The starting design is a 70-residue minibinder that lays its second and third helices against the lactose/cellobiose-specific IIB subunit of a phosphotransferase system from Anaerococcus. All structures here are modeled, and every verdict on binding is predicted from them rather than measured.

Target sequence: MKKVMLLCNAGMSSSMMAKKASEYLEKNGYDIHVDSTTTADAEDVFANPEYDMILVSPQVRMFFNEYSQKAAQKGKEIAQVGFDAYSPTSTGVSKMAKLITDKLA

Starting binder: MLRAVRRWARIAKKDPRLEDLYMFLMDFIDELEYFERTGNADPRELRAIFEGFMDVVKEMREFARKVAAS

A model of the two together, with the target as the first chain:
Amino acid sequence: MKKVMLLCNAGMSSSMMAKKASEYLEKNGYDIHVDSTTTADAEDVFANPEYDMILVSPQVRMFFNEYSQKAAQKGKEIAQVGFDAYSPTSTGVSKMAKLITDKLA
Amino acid sequence: MLRAVRRWARIAKKDPRLEDLYMFLMDFIDELEYFERTGNADPRELRAIFEGFMDVVKEMREFARKVAAS
């Protein structure tokens, strides 16, 4: 099972998006799980070998270049979630899942 | 756009089955207010923001039709 962490700013939407993305991936036959946390935990996330990929929410997009450097140092995949992929709709969830599968599947 | 997002948030607040969409719209309002104050608007980001909002409106309308049919 591959694991993805969605880094966010502490909004309530991130856990909802992680749950919906995980459900979509499982329904479509992928063994991939998505969790969420805030940027306050970012150092712990990059240090954790269980996470194969990082997603950066649009609210914290200003940190993307910094996080990309850290991901490369740890051998992790990373992607920026656009505002159109960060919504709890079927369209938004499928776009978020595609960001993940393009890297991990 | 902000006035429309607030109106749809009030609609979503009325039905607990729309709580996920309500929470998204409330977070979205905060982001739009911050975005307007800073004035840092990339046209591609504005389009993505609009598309994301319209997707929510579409799902709320679909939900309303489903409820009316049951």

On the binder's helix 2, Asp20 forms a salt bridge with target Lys20, Met23 rests on target Met12, and Phe24 covers target Ser87 and Pro88. Binder Asp27 hydrogen-bonds to target Ser13 and to the backbone of Met12 and Ser13.

On helix 3, Glu45 pairs with target Arg61, while Ala48 and Ile49 lie against target Asp84 and Phe83, respectively. Binder Glu51 sits near the like-charged Asp84. Farther along, binder Asp55, Val56 and Glu59 gather around target Thr89.

The first design changes binder Asp55 to Val and Glu59 to Asn. Judged against the start, its predicted hold on the target is looser. Asp55 lay against target Thr89 and Thr91, and Glu59 hydrogen-bonded to target Ser90. Valine is nonpolar and asparagine has less reach than glutamate, so either could suit this hydroxyl-rich patch poorly, but the variant has no reliable pose to inspect. The start remains the running best, the design on which the next is built.

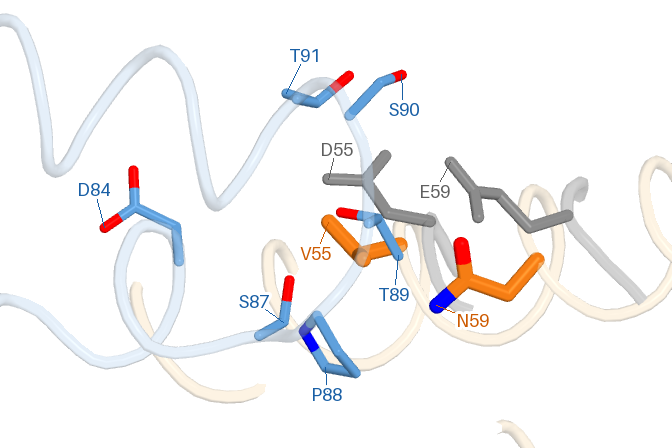
Glu59 to Asn and Asp55 to Val are laid onto the earlier pose near target Thr89, Ser90 and Thr91, with old side chains gray, new ones orange and target residues blue. Each close-up shows one of several predicted models, with close polar atoms joined by dashes; some don't hold up in repeat predictions, and the text doesn't count them.

The likely effect of Met23 to Phe with Ser70 to Gln is that binding gets neither stronger nor weaker. Phenylalanine leans on target Met12 as methionine did, one hydrophobic group standing in for another. Position 70, at the binder's tail, makes no lasting contact in either form. Neither replacement is kept.

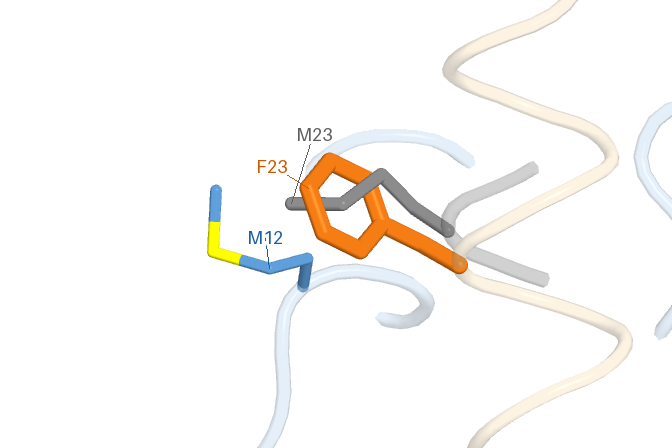
Met23 to Phe is shown beside target Met12.

Changing Asp20 to Glu and Glu59 to Met produces looser predicted binding than the running best. Glutamate keeps the charge that paired with target Lys20 but carries it farther out, and methionine cannot reproduce Glu59's hydrogen bonds to target Ser90. Either might be responsible, and the new contacts are uncertain.

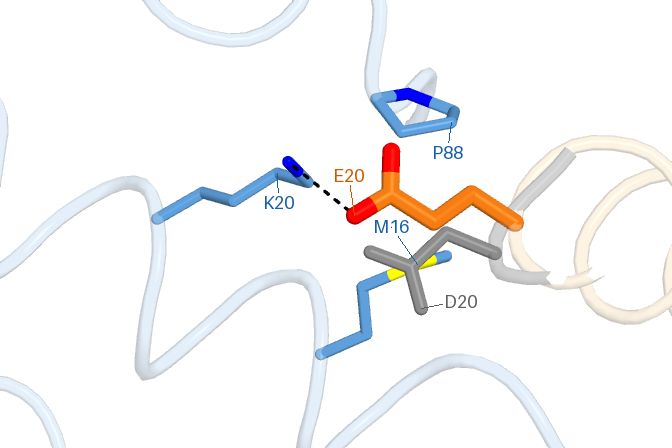
Asp20 to Glu is shown with target Met16, Lys20 and Pro88.

Judged against the running best, the Ala48 to Arg variant has a firmer predicted hold. Alanine reached only target Asp84, whereas the long arginine also lies against Phe83, which may explain the gain. Contacts shift elsewhere too: binder Met23 picks up target Met16, and Phe24 adds target Ser13 and Met17. Meanwhile, binder Asp27 loses its bonds to the target backbone and Val56 eases off target Thr89. Arg48 is carried forward.

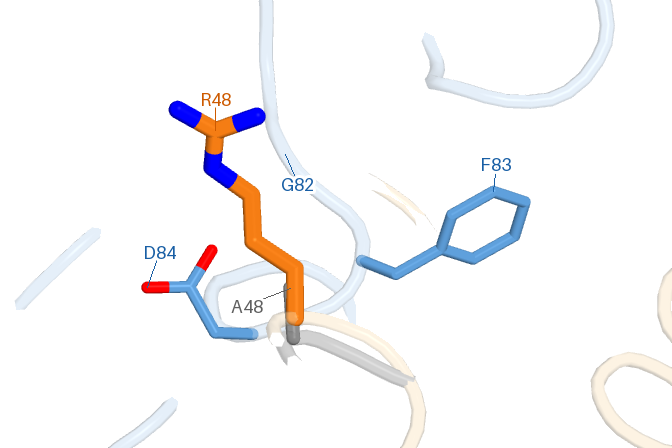
Ala48 to Arg is shown with target Gly82, Phe83 and Asp84.

With Gly52 to Asp and Asp55 to Lys, binding is expected to get much weaker, and the variant cannot be placed with confidence. Gly52 just grazed target Phe83 and Asp84, so aspartate would add bulk and negative charge beside an acid. Lysine reverses the charge facing target Thr89 and Thr91. The two effects cannot be separated.

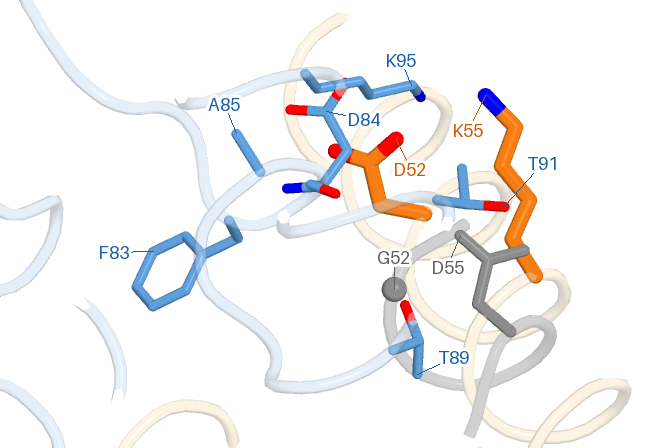
Gly52 to Asp and Asp55 to Lys are laid onto the earlier pose near target Phe83, Asp84, Thr89 and Thr91.

Asp27 to Thr together with Phe35 to Gln produces far looser modeled binding. Asp27 hydrogen-bonded to target Ser13, while Phe35 only brushed target Arg61. A short, neutral threonine may be a poor substitute for the carboxylate, though no dependable structure shows this and the lost ring could also matter.

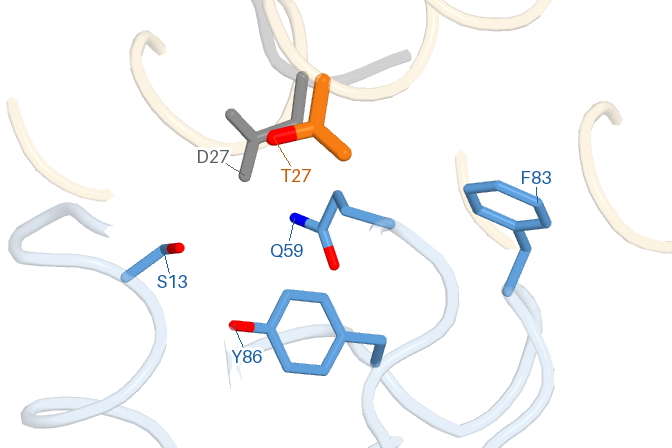
Asp27 to Thr is shown among target Ser13, Gln59, Phe83 and Tyr86.

The Val56 to Ser design is predicted to hold the target far more loosely than the running best. Valine had only glancing contact with target Ser87 and Thr89, and the variant's pose is unsettled, so contacts do not explain so large a loss. Perhaps a hydrophobic side chain here supports the binder's own helical packing.

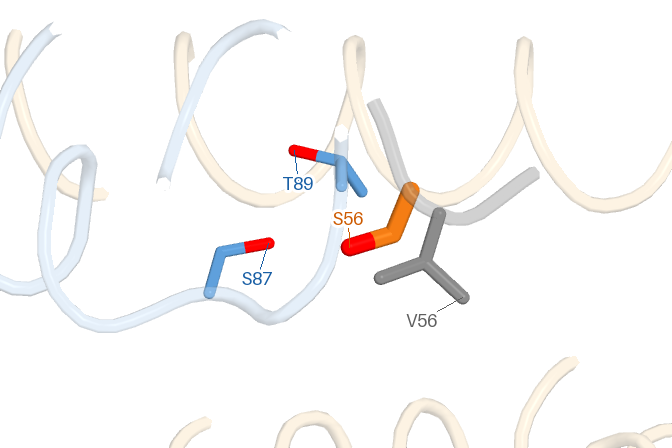
Val56 to Ser is shown near target Ser87 and Thr89.

The expected effect of Glu45 to Val is much weaker binding. Glutamate lay along target Arg61 and formed a salt bridge with it, which valine cannot do. No trustworthy pose emerges, suggesting that this version of the binder relies on the charge pair.

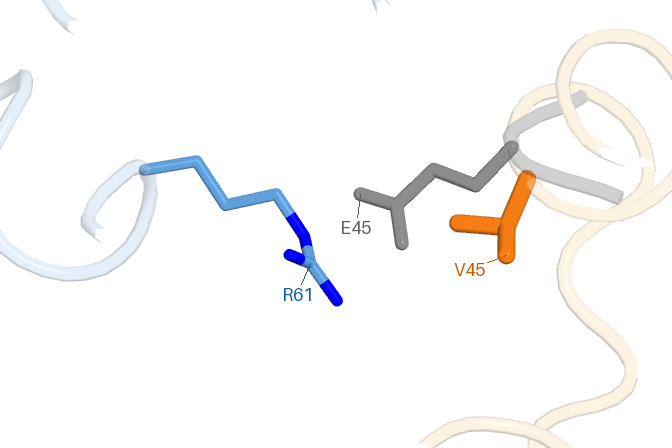
Glu45 to Val is laid onto the earlier pose beside target Arg61.

Met23 to Tyr with Glu51 to Asn gives far looser computed binding than the running best. Met23 nestled against target Met12 and Met16, where a rigid ring with a polar tip may fit badly. Asparagine should ease the repulsion between binder Glu51 and target Asp84, but any benefit is hidden in a pair whose placement is unreliable.

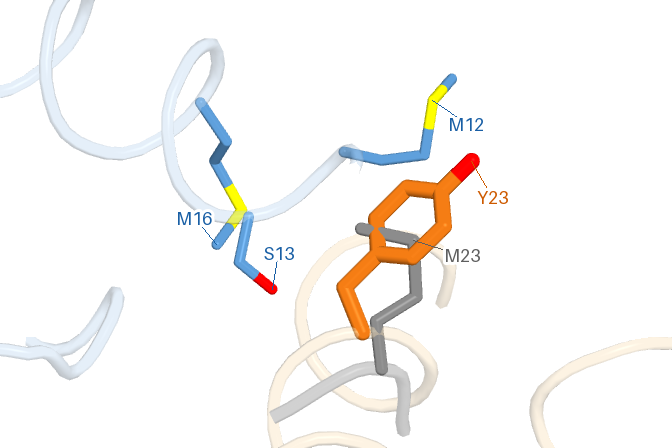
Met23 to Tyr is shown with target Met12, Ser13 and Met16.

The next design changes Glu31 to Val and Gly52 to Arg, and its predicted hold is far looser than that of the running best. Glu31 formed a salt bridge with target Arg61 and touched Phe83. Valine gives up that charge, while arginine may crowd the space that glycine left open. Without a credible pose, neither explanation can be singled out.

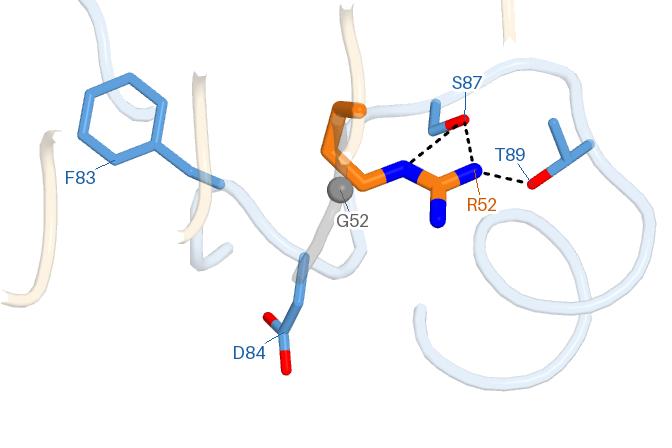
Gly52 to Arg is shown with target Phe83, Asp84, Ser87 and Thr89.

A design carrying Glu51 to Lys and Val56 to Thr is expected to bind much more weakly, with no clear binding geometry. On charge alone, lysine ought to suit target Asp84, but target Lys95 is also nearby. Threonine keeps valine's branched shape while adding a hydroxyl near target Ser87 and Thr89. The result agrees with the serine design in suggesting that binder position 56 dislikes polarity, although Lys51 may share the blame.

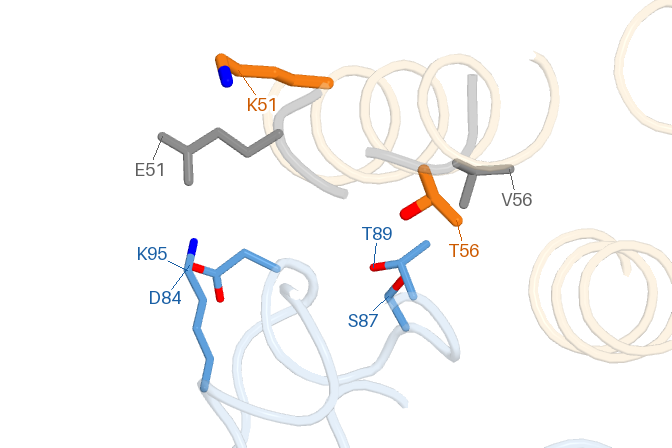
Val56 to Thr and Glu51 to Lys are shown with target Asp84, Ser87, Thr89 and Lys95.

Glu45 to Ile, compared with the running best, produces far looser modeled binding. As with valine, the salt bridge to target Arg61 is no longer possible and the pose becomes uncertain. A slightly larger hydrophobic side chain apparently does not compensate in this background.

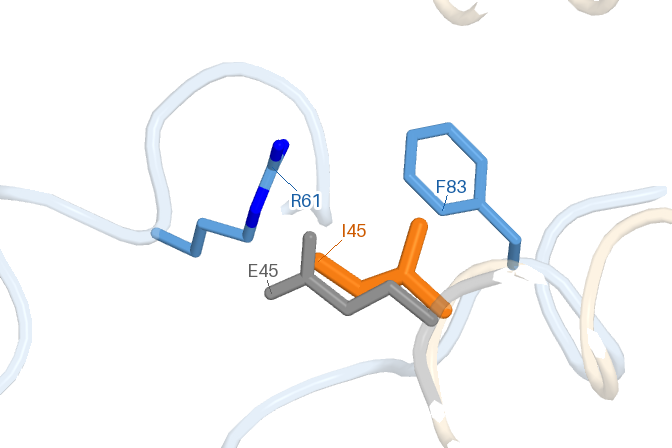
Glu45 to Ile is laid onto the earlier pose near target Arg61 and Phe83.

Phe24 to Gln with Glu31 to Phe is predicted to make binding much weaker. The Phe24 ring spanned target Ser13, Met16 and Met17 on one side and Tyr86, Ser87 and Pro88 on the other. A flexible, polar glutamine is unlikely to fill that space as well. However, Glu31's pairing with target Arg61 goes at the same time, and the new arrangement is unresolved.

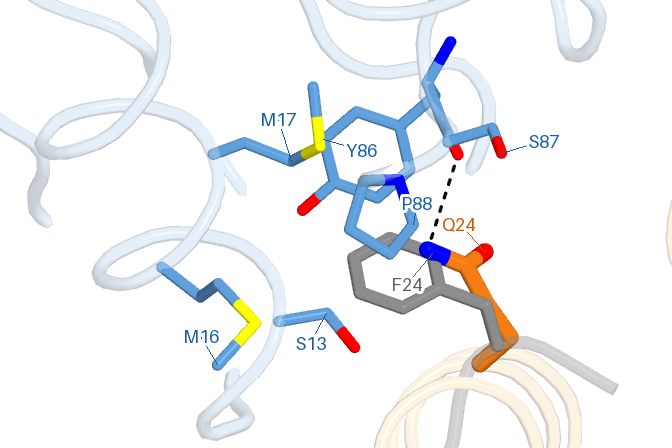
Phe24 to Gln is shown among target Ser13, Met16, Met17, Tyr86, Ser87 and Pro88.

Judged against the running best, a design with Leu21 to Tyr and Glu45 to Val has a far firmer predicted hold. Tyrosine takes over leucine's contact with target Pro88, and aromatic rings often stack well on proline. Val45 loses the salt bridge but lies against target Arg61 and Phe83. Binder Arg48 gains a salt bridge to target Asp84, Val56 returns to target Thr89, and Glu59 gains a hydrogen bond to target Ser90. Since Val45 alone fared badly in the same background, Tyr21 makes the difference, though whether valine beats glutamate alongside it is untested. Both replacements are carried forward.

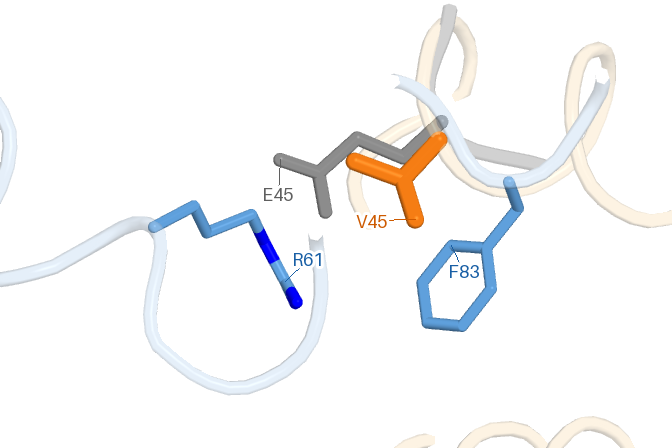
Glu45 to Val is shown with target Arg61 and Phe83.

The expected effect of Asp20 to Ala is much weaker binding. Aspartate touched target Met16 and Pro88 and paired with target Lys20. Alanine has neither its charge nor its reach, and the lack of a convincing pose suggests that the aspartate helps anchor helix 2.

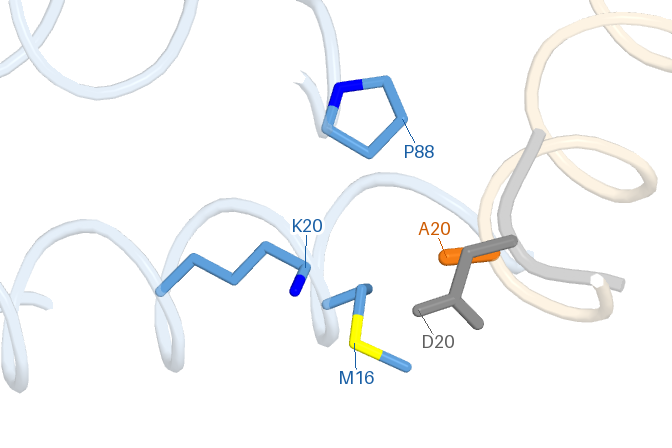
Asp20 to Ala is shown with target Met16, Lys20 and Pro88.

Asp27 to Tyr and Val56 to Tyr together produce far looser modeled binding. Large rings replace a compact hydrogen-bonding group at target Ser13 and a small hydrophobic one at target Thr89. Crowding at either site is plausible, but the placement is too doubtful to tell.

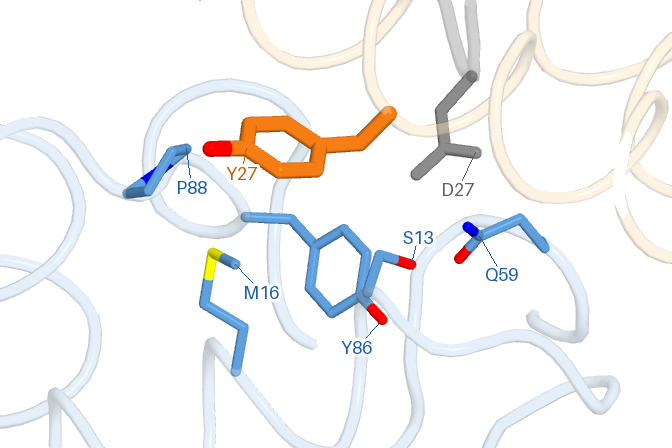
Asp27 to Tyr is shown with target Ser13, Met16, Gln59, Tyr86 and Pro88.

With Phe28 to Val and Glu31 to Ala, the predicted hold is firmer than that of the running best. Both smaller residues still touch target Phe83, although Glu31's salt bridge to target Arg61 disappears. Binder Asp27 gains a hydrogen bond to target Gln59, and Asp20 settles against target Lys20. In exchange, Phe24 leaves target Ser13 and Met17, and Arg48 leaves Phe83. Less bulk may let helix 2 seat more comfortably, but these mixed changes offer no simple explanation. Both replacements are kept.

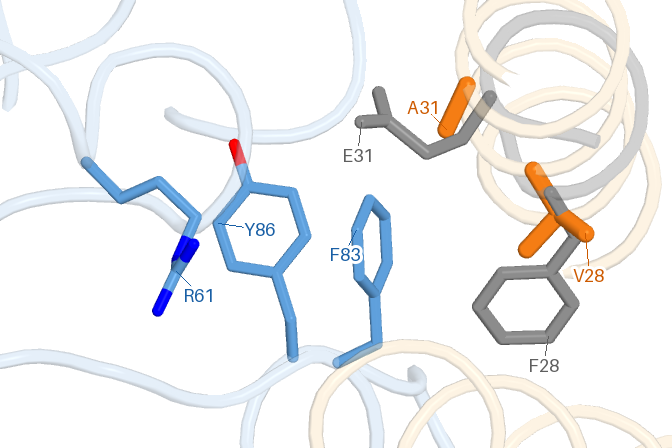
Glu31 to Ala and Phe28 to Val are shown with target Arg61, Phe83 and Tyr86.

Tyr21 to Ala is expected to weaken binding. Alanine scarcely reaches target Pro88, on which the tyrosine rested. This lone replacement supports the idea that covering the proline matters, and Tyr21 stays.

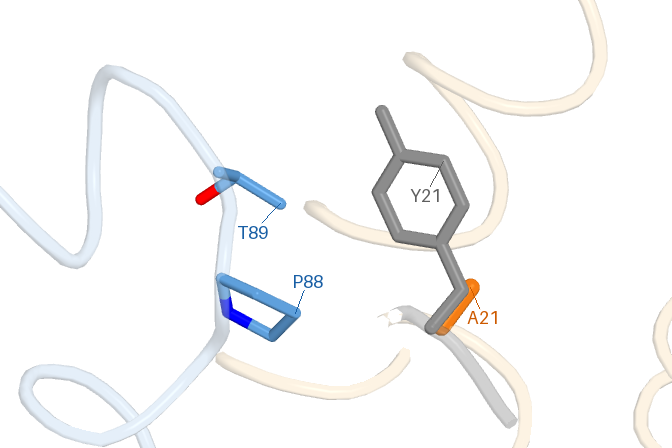
Tyr21 to Ala is shown near target Pro88 and Thr89.

Met23 to Tyr with Gly52 to Asn produces far looser predicted binding than the running best, and no well-defined pose. Tyrosine again displaces the methionine at target Met12 and Met16, while asparagine adds bulk where glycine skimmed target Phe83, Asp84 and Ser87. Either could be costly, as neither is tested alone.

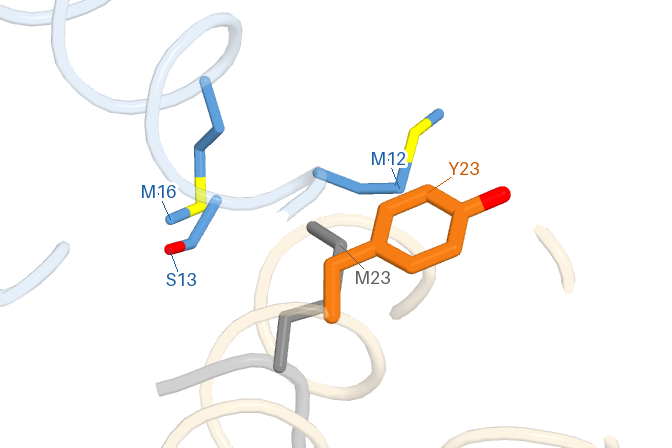
Met23 to Tyr is shown beside target Met12, Ser13 and Met16.

The best design overall carries Leu21 to Tyr, Phe28 to Val, Glu31 to Ala, Glu45 to Val and Ala48 to Arg. It is predicted to bind far better than the start, with a confidently modeled interface.

Final binder: MLRAVRRWARIAKKDPRLEDYYMFLMDVIDALEYFERTGNADPRVLRRIFEGFMDVVKEMREFARKVAAS

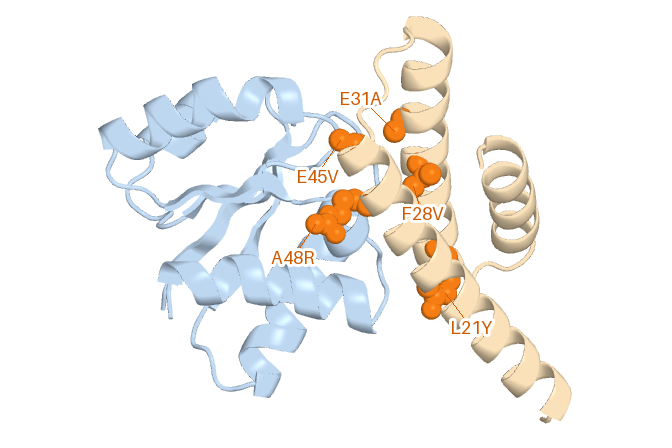
The whole final complex is shown with the target pale blue, the binder pale orange and side chains that differ from the start as orange spheres.

On binder helix 2, the predictions favor aromatic rings at positions 21 and 24 around target Pro88, and methionine or phenylalanine at 23 against target Met12. Short acids flank this patch, with Asp20 pairing with target Lys20 and Asp27 bonding to target Ser13 and Gln59. Target Phe83 is best surrounded by modest aliphatic side chains, here binder Val28, Ala31, Val45 and Ile49.

On helix 3, they favor Arg48 against target Asp84, with Asp55, Val56 and Glu59 along target Thr89 to Thr91. Binder Glu51 may be less of a liability than it looks, since it pairs with target Lys95 in the final model. The clearest things to avoid are alanine at 20 or 21, serine at 56, and a hydrophobic residue at 45 without Tyr21. Tyrosine at 23 and side chains added at Gly52 also look unfavorable, though that evidence comes only from paired replacements.